# Antibody substitutions at the Imm1 interface

The target is immunity protein Imm1 from Bacillota, possibly a single domain of it: MQSRLEQDVIFTAESFTNNFADKGKLDFSIESLCCVDDILDELCDFELDEDNLDSVSSMAGCYIFEVARRNYGGKYYWITERKQPVLVTGEPNFSISILAFDKVKGRILNGQEDNIPYYFEGYIQAVQKGKETGYCATIV

The starting antibody Fv, numbered sequentially along each chain, is: VH: EVQLQQSGAELVRPGASVKLSCTASGFDFTSYAYHWVKQRPEQGLEWIGRIRPYKGNTEYDPSFQGKATITADTSSNTAYLELSSLTSEDTAVYYCTRYERKDGSLFNYWGQGTSVTVSS VL: DIQMTQSPASLSASVGETVTITCRASGNFLSLFAWYQQKQGKSPQLLVYNAKKLADGVPSRFSGSGSGTQYSLKINSLQPEDFGSYYCQHINLSFPITFGGGTKLEVK

Backbone model:
């Protein structure tokens, strides 16, 4: 049985794919993160107000979360002080956490240095280390 | 002073090609995307496509696929629009435009436009 | 593709009147709307961006509003220099980028 938070993340991620179907294949594969990064790179060229930035961060963030969850599993928790979900992969044996809303916001504000594929590779490596050693981290 | 200076008016025959230029000055050419917009006489604005010189990628309206080719030359700070297989439907004013990243403005700087007339 | 429906296509008004021009988008992800003014023989000029922010140098008699799929440009107390054509644009980064069909504002 899916939690309400999980259902909301999935719905929002699917809404993202519908809105950007013309930008490329958004099939929740790891490869599709290049397409997400291209979409976010276009947004770097605009000054987004706070409401628009929050909207993009939640929609693209939910997509990234679902790429992670569908490939590596995990459970969503709500972080009240950050007003976003966190995905925690590996419980109970290890715990690798990602904060995809914050990462999308950083990508838009800071540019290519914070590209999504690079961030996600860090998550993949941390999950592998968790499986091998019990390593725990929040990937920022 | 930020400027986008476009090439002069063109009178061309049907079936020919034309290459229009848009030269940027007063800012870093590679920091922005350049868009081309068509306006036929007494009609509205039609987006043709854009180029991002810093990435070298382009996007086009599907109706201009095969008609328009957008390129850029970073050594001359110039964006180009090439129109092929010209017909009377290509008679229009063609604008180049750039958006302002820091001011949040969209298409804030426009070239003066280039008139293209296709006649036999 | 995002379809833009701008209305009215033409409008006659007198100096001092207040007019409203509307645009409807067929879909919406962001409230990135812009409004442009084009005087005859001139390049378009930005009036409003992000739906409601005035570009530098634009008089306060212009205002933009709207969200979702419905947007408006309001011109309070028209001045002689306000006559010309007006275009909306929705930026969704789902190419192609599209303009509204335009509104020609003419003196009555």
């Amino acid at each position: 049985m899916q939690s309400r938070l999980e259902q909301d993340v999935i719905f929002t991620a699917e809404s993202f794919t519908n809105n950007f179907a013309d930008k490329g294949k958004l099939d929740f594969s790891i490869e599709s993160l290049c397409c997400v990064d291209d979409i976010l790179d276009e947004l770097c060229d605009f000054e987004l107000d706070e409401d628009n930035l929050d909207s993009v961060s939640s929609m693209a963030g939910c997509y990234i979360f679902e790429v992670a969850r569908r490939n590596y599993g995990g459970k969503y928790y709500w972080i009240t002080e950050r007003k976003q979900p966190v995905l925690v992969t590996g419980e109970p044996n290890f715990s690798i956490s990602i904060l995809a809303f914050d990462k999308v916001k950083g990508r838009i504000l800071n540019g290519q240095e914070d590209n999504i594929p690079y961030y996600f590779e860090g998550y993949i490596q941390a999950v592998q280390k968790g499986k091998e050693t019990g390593y725990c981290a929040t990937i920022v | 002073e930020v400027q986008l200076q476009q090439s002069g008016a063109e009178l061309v025959r049907p079936g020919a090609s034309v290459k229009l230029s848009c030269t940027a000055s007063g800012f870093d050419f590679t920091s922005y995307a350049y868009h081309w917009v068509k306006q036929r006489p007494e009609q509205g604005l039609e987006w043709i496509g854009r180029i991002r010189p810093y990435k070298g990628n382009t996007e086009y309206d599907p109706s201009f696929q095969g008609k328009a080719t957008i390129t850029a030359d970073t050594s001359s700070n110039t964006a180009y629009l090439e129109l092929s297989s010209l017909t009377s439907e290509d008679t229009a004013v063609y604008y180049c435009t750039r958006y302002e990243r820091k001011d949040g403005s969209l298409f804030n700087y426009w070239g003066q436009g280039t008139s293209v007339t296709v006649s036999s | 593709d995002i379809q833009m429906t701008q209305s009215p296509a033409s409008l006659s008004a007198s100096v001092g009147e207040t007019v409203t021009i509307t645009c409807r988008a067929s879909g919406n992800f962001l409230s990135l709307f812009a409004w442009y003014q084009q005087k005859q023989g001139k390049s378009p000029q930005l009036l409003v961006y992000n739906a409601k922010k005035l570009a530098d140098g634009v008089p306060s008699r212009f205002s933009g509003s709207g969200s979702g799929t419905q947007y408006s440009l309001k011109i309070n107390s028209l001045q002689p220099e306000d006559f010309g054509s007006y275009y909306c644009q929705h930026i969704n980064l789902s190419f192609p980028i599209t303009f509204g069909g335009g509104t020609k504002l003419e003196v009555k």

All structures and binding outcomes here come from computation rather than measurement.

## Positions in CDR-H2, CDR-H3 and CDR-L1

Changing VH asparagine 57 to arginine, in CDR-H2, lowers computed binding relative to the starting design, which remains the template. Neither has a reliable placement on the target, so contacts cannot explain the difference.

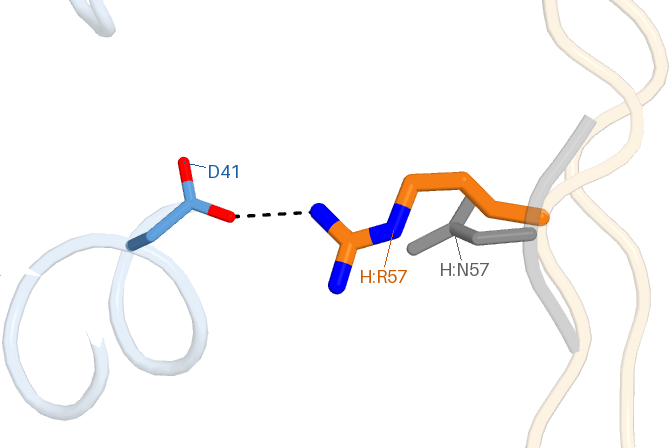
VH asparagine 57 to arginine near target Asp41, with the old binder overlaid on the new pose, the old side chain gray, the new one orange and target residues blue. In every panel, a dashed line is a polar contact in that particular model; the discussion ignores those that don't recur across predictions.

With VH arginine 101 to tryptophan, in CDR-H3, the modelled interface deteriorates. The pose remains uncertain, and Arg101 stays.

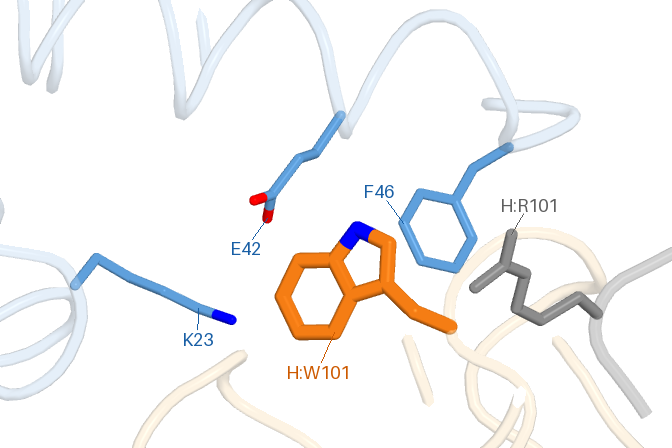
VH arginine 101 to tryptophan, overlaid on the new pose, with target Lys23, Glu42 and Phe46.

The VL leucine 30 to alanine mutant, in CDR-L1, is predicted to bind more weakly. It too lacks a dependable pose to interpret, and the template is unchanged.

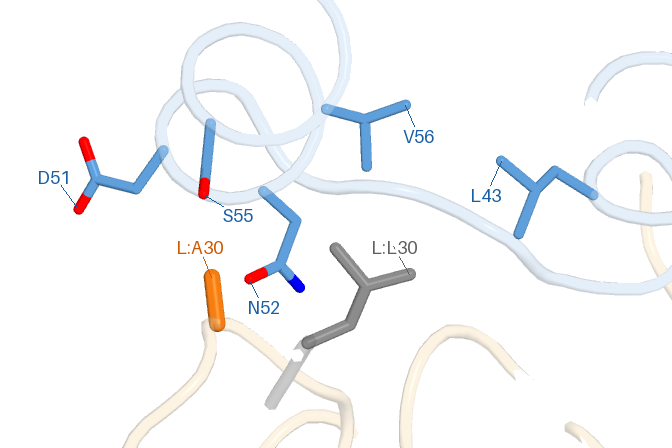
VL leucine 30 to alanine, with target Leu43, Asn52 and Val56.

## CDR-H3, CDR-L3 and CDR-H2

Combining VH glutamate 100 to glutamine and VH aspartate 103 to lysine in CDR-H3 with VL serine 94 to asparagine in CDR-L3 raises computed binding sharply. A credible pose emerges. VL Asn94 hydrogen-bonds to the backbone of target Asn19 and rests against target Phe20, while VH Gln100 only grazes target Asp45 and VH Lys103 has no stable partner. Removing two negative charges and adding a positive one plausibly suits this acidic surface, but no single substitution can take the credit. The triple mutant becomes the template.

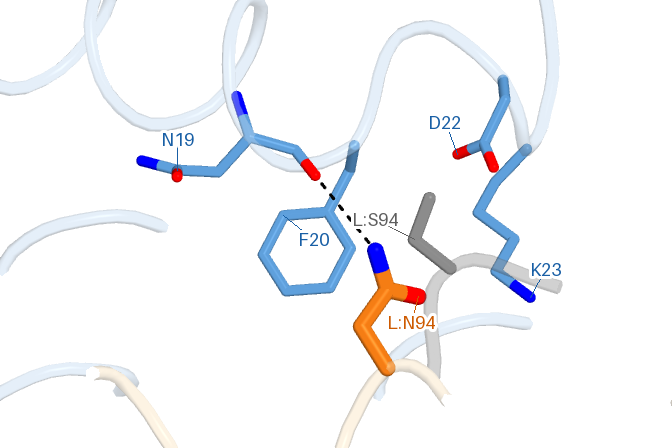
VL serine 94 to asparagine, with target Asn19, Phe20, Asp22 and Lys23.

On this template, VH asparagine 57 to arginine is predicted to bind more tightly. Asn57 makes a hydrogen bond to target Glu42; the longer, charged arginine forms salt bridges with target Asp38 and Glu42 and hydrogen-bonds to the backbone of target Lys23. These gains appear to outweigh the loss of VH Arg52's bridge to Glu42 and the close approach of VH Arg50 to the like-charged Lys23. Arg57 is carried forward. Its opposite effect in the starting design suggests that it helps only once the rest of the binder holds it against the acidic helix.

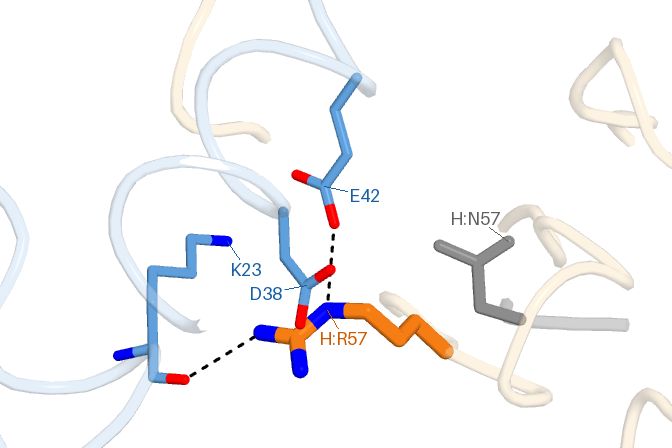
VH asparagine 57 to arginine, with target Lys23, Asp38 and Glu42.

The modelled interface deteriorates severely with VH arginine 52 to leucine. In the template, this CDR-H2 arginine forms salt bridges with target Asp41 and Asp45 and hydrogen-bonds to the Asp41 backbone. Leucine's side chain can do neither, and the pose becomes unreliable, suggesting that Arg52 is an anchor. It is retained.

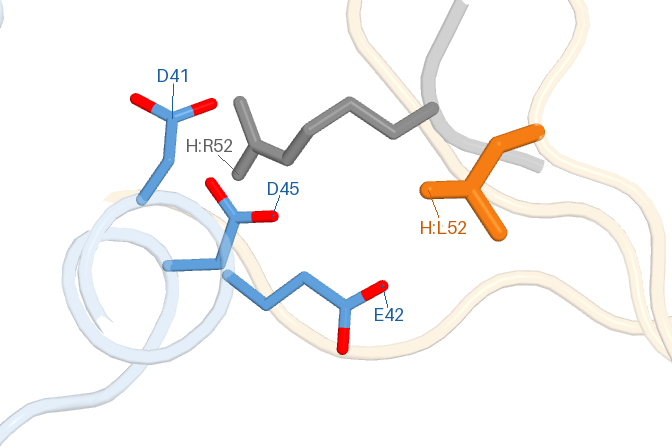
VH arginine 52 to leucine, with target Asp41, Glu42 and Asp45.

## CDR-H3 and the VL loops

Computed binding falls steeply when VH tyrosine 99 to phenylalanine, glycine 104 to serine and serine 105 to glycine are made together in CDR-H3. Tyr99 lies against target Asp45 and Phe46, whereas Phe99 keeps only Asp45. Positions 104 and 105 lose their faint contact with target Glu47, and VH Arg101 loses a hydrogen bond to the backbone of target Ile108. The loop may sit less well, but the effects cannot be separated, and none of the substitutions is kept.

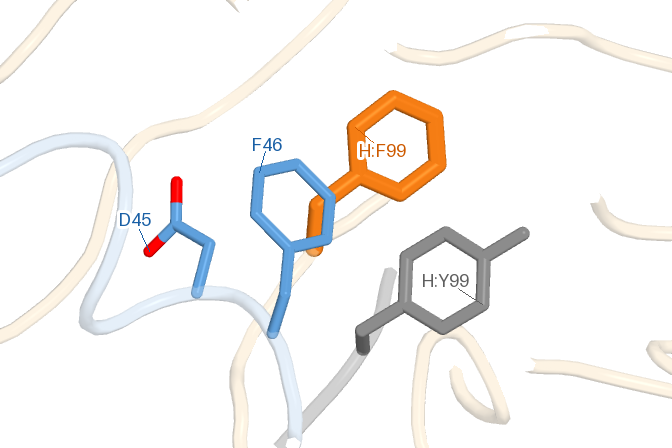
VH tyrosine 99 to phenylalanine, with target Asp45 and Phe46.

A mutant carrying VH glycine 104 to arginine, VL isoleucine 91 to valine and VL phenylalanine 95 to tyrosine is predicted to bind much more weakly. Arg104, like the glycine, only skims target Glu47 and forms no salt bridge. In CDR-L3, Val91 preserves the contact with target Phe46, while Tyr95 loses marginal contacts with target Lys23 and Glu42. VH Arg101 also lets go of Phe46 and Glu47, a possible cause that cannot be traced to one substitution. The template stands.

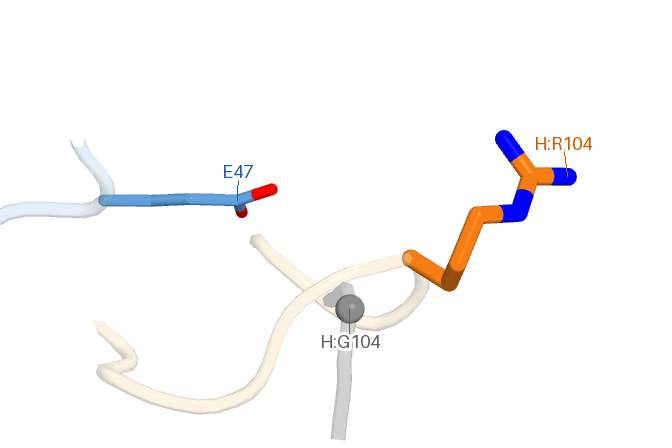
VH glycine 104 to arginine, with target Glu47.

VL serine 31 to glycine, in CDR-L1, brings a large drop in computed binding. The backbone of Ser31 hydrogen-bonds to target Asn52, but Gly31 scarcely reaches it. VL Leu93 also loses Asn52, and VL Asn94 loses a hydrogen bond to target Lys23. Since the bond at position 31 comes from the backbone, glycine may act by loosening the loop. Serine stays.

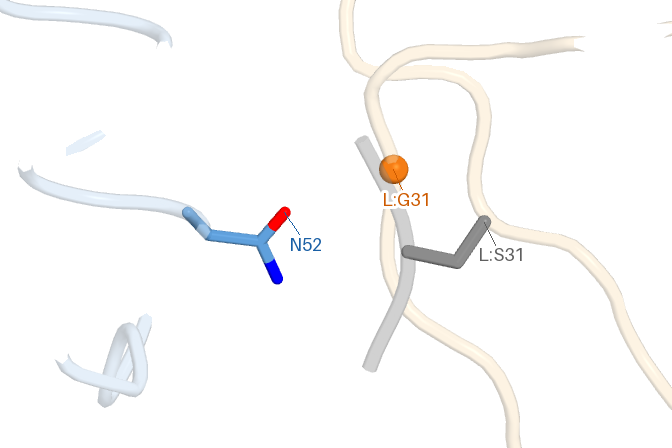
VL serine 31 to glycine, with target Asn52.

With VH glycine 104 to proline alone, the modelled interface deteriorates greatly. The slight contact with target Glu47 persists, but VH Arg101 again loses its packing against target Phe46 and Glu47 and its hydrogen bond to the Phe46 backbone. Proline's restricted backbone may reshape CDR-H3, and it is not adopted.

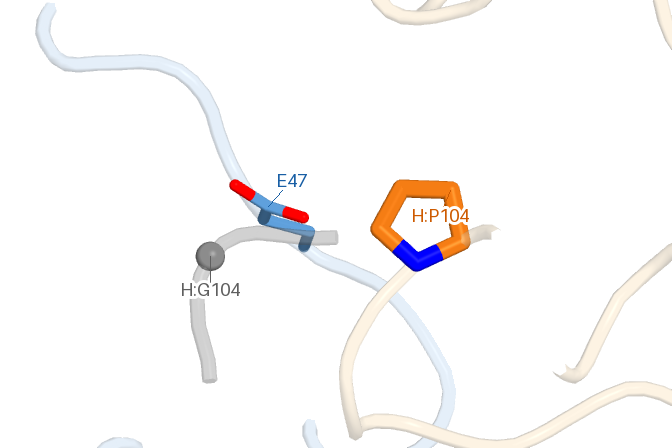
VH glycine 104 to proline, overlaid on the new pose, with target Glu47.

The VH glycine 104 to alanine mutant is also predicted to bind far more weakly. One added methyl group leaves the complex without a trustworthy pose. Every mutant replacing Gly104 fares poorly, although the glycine hardly meets the target, so the loop probably needs its backbone freedom or small size. The template keeps it.

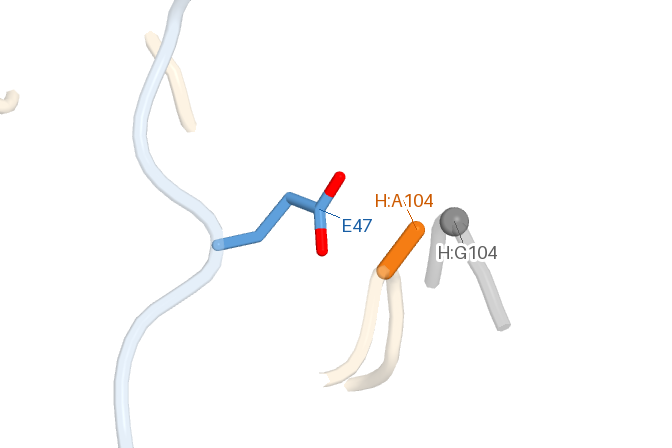
VH glycine 104 to alanine, with the mutant overlaid on the template's pose, beside target Glu47.

Computed binding goes down substantially with VL phenylalanine 95 to leucine. Phe95 brushes target Lys23 and Glu42, and leucine brushes only Lys23. The pose shifts, and VH Arg52 loses its hydrogen bond to target Asp41 and its salt bridge to target Asp45. The small local change does not explain that shift. Phe95 remains.

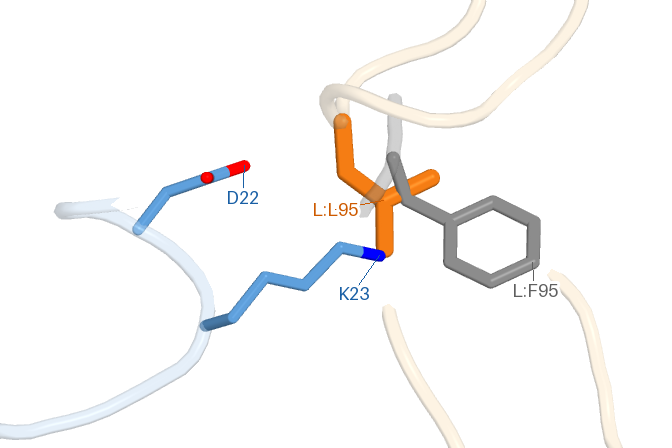
VL phenylalanine 95 to leucine, overlaid on the new pose, with target Asp22 and Lys23.

Together, VH leucine 106 to arginine, VL serine 31 to threonine and VL phenylalanine 95 to tryptophan make the modelled interface deteriorate markedly. Leu106, in CDR-H3, sits against target Phe46, whereas neither Arg106 nor Trp95 holds a lasting target contact. Thr31 preserves the backbone hydrogen bond to target Asn52. VH Arg101 once more releases Phe46 and Glu47, but the responsible substitution is unresolved, and the template is unchanged.

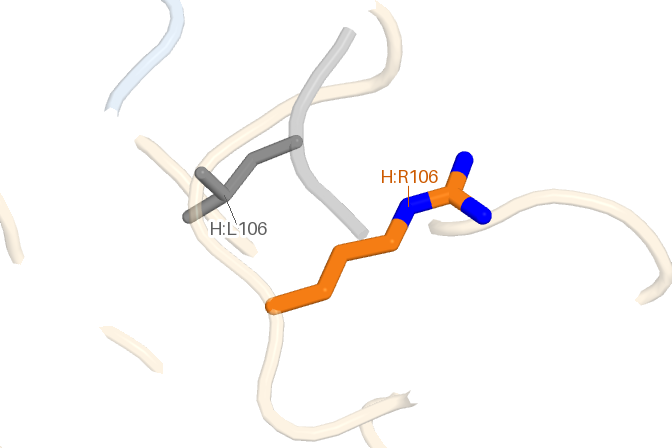
VH leucine 106 to arginine, overlaid on the new pose, with no target residue near enough to draw.

VH leucine 106 to glutamine improves the modelled interface. Leucine's nonpolar contact with target Phe46 gives way to hydrogen bonds with the backbone of target Asp45 and Glu47. A neutral amide appears to fit this loop's exposed backbone, which arginine does not engage in the preceding mutant. VH Arg57 also gains a salt bridge with target Asp41, and VH Arg50 no longer crowds target Lys23. This mutant becomes the template.

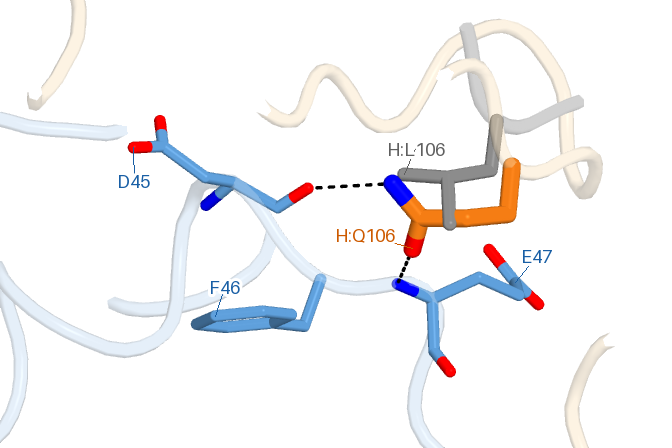
VH leucine 106 to glutamine, with target Asp45, Phe46 and Glu47.

## CDR-H1, CDR-L3 and CDR-H2

The VH alanine 33 to serine mutant, in CDR-H1, is predicted to bind much more weakly. The backbone of Ala33 hydrogen-bonds to target Asp45, while serine makes only glancing contact. VH Arg101 loses its backbone-to-backbone bond with Asp45 and its packing against target Phe46 and Glu47. The added hydroxyl may disturb a close fit, and alanine is retained.

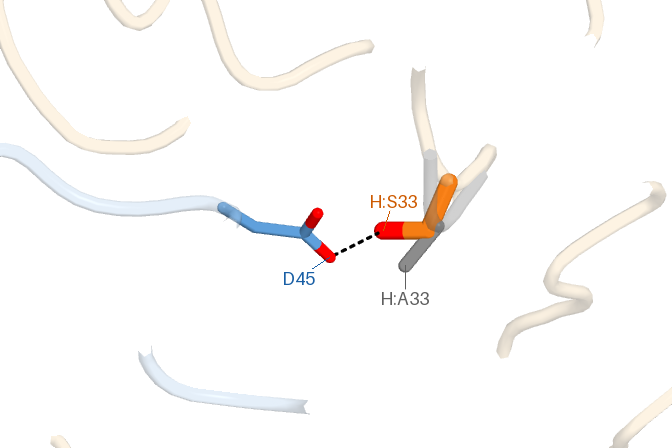
VH alanine 33 to serine, with target Asp45.

VL phenylalanine 95 to serine leaves computed binding essentially unchanged. Phe95 leans on target Glu42 in this template, whereas serine just reaches target Lys23, and VL Asn94 loses its hydrogen bond to that lysine. The ring therefore seems dispensable here, although leucine fares badly on the earlier template, and no simple size rule fits both results. The template keeps Phe95.

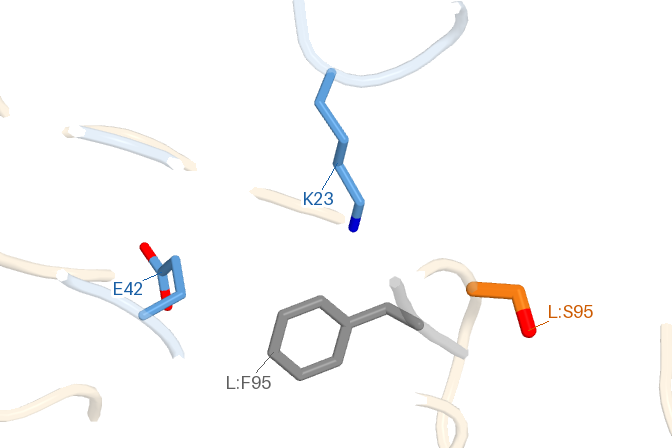
VL phenylalanine 95 to serine, with target Lys23 and Glu42.

Computed binding drops heavily with VH lysine 55 to threonine, in CDR-H2. Lysine forms a salt bridge with target Asp38 that the short, neutral threonine cannot replace. VH Arg57 also loses its bridge to target Asp41, and VH Ala33 and Arg101 lose their backbone bonds to target Asp45. Lys55 probably helps position the whole VH contact, and it stays.

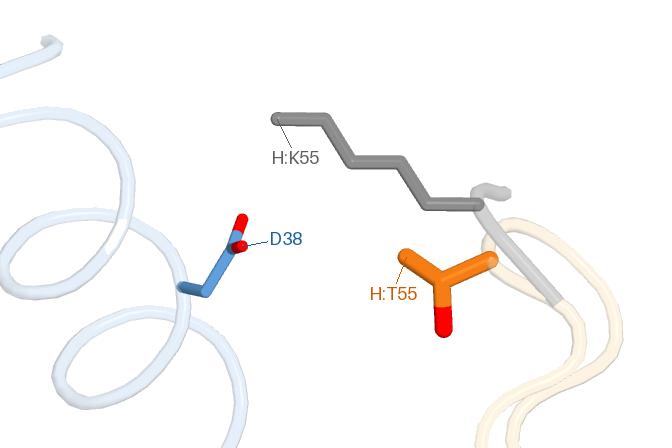
VH lysine 55 to threonine, with target Asp38.

## The overall design

The best design carries VH Arg57, Gln100, Lys103 and Gln106 and VL Asn94. It has a confidently modelled interface and is predicted to bind far more tightly than the starting design.

Its sequence is: VH: EVQLQQSGAELVRPGASVKLSCTASGFDFTSYAYHWVKQRPEQGLEWIGRIRPYKGRTEYDPSFQGKATITADTSSNTAYLELSSLTSEDTAVYYCTRYQRKKGSQFNYWGQGTSVTVSS VL: DIQMTQSPASLSASVGETVTITCRASGNFLSLFAWYQQKQGKSPQLLVYNAKKLADGVPSRFSGSGSGTQYSLKINSLQPEDFGSYYCQHINLNFPITFGGGTKLEVK

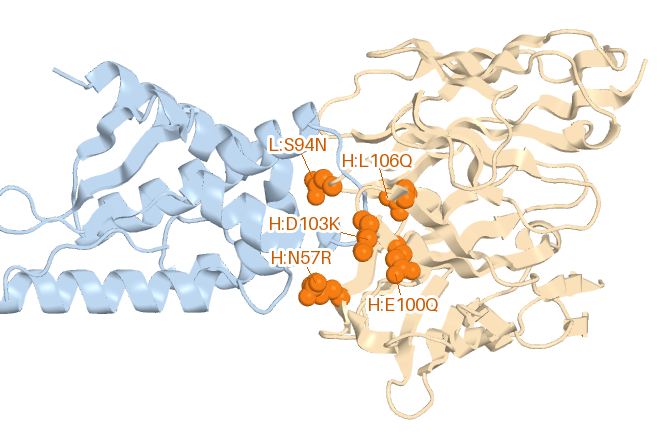
The final complex, with the target pale blue, the binder pale orange and side chains that differ from the start as orange spheres.

## What Imm1 wants from a binder

The predictions favor long, positively charged side chains facing target Asp38, Asp41, Glu42 and Asp45. VH Arg52, Lys55 and Arg57 each have support from single substitutions, and VH Arg50 adds a salt bridge to Glu42.

Along the target loop from Asp45 to Glu47, they favor precise hydrogen bonding from VH Ala33, Arg101 and the neutral amide of Gln106, with glycine at VH 104. Target Phe46 is met by aromatic and aliphatic side chains, including VH Tyr99 and VL Leu32 and Ile91.

VL also covers target Asn19, Phe20 and Met59 with Phe29 and Leu30, and target Leu43 and Leu48 with Leu93, while Ser31 and Asn94 supply hydrogen bonds. Most of these roles are inferred from the modelled contacts without being tested individually.

The predictions disfavor removing the charges at VH 52 or 55, replacing VH Gly104, and putting serine at VH 33, glycine at VL 31 or leucine at VL 95. Restoring the acids at VH 100 and 103 may also be costly, though their removal is tested only in combination.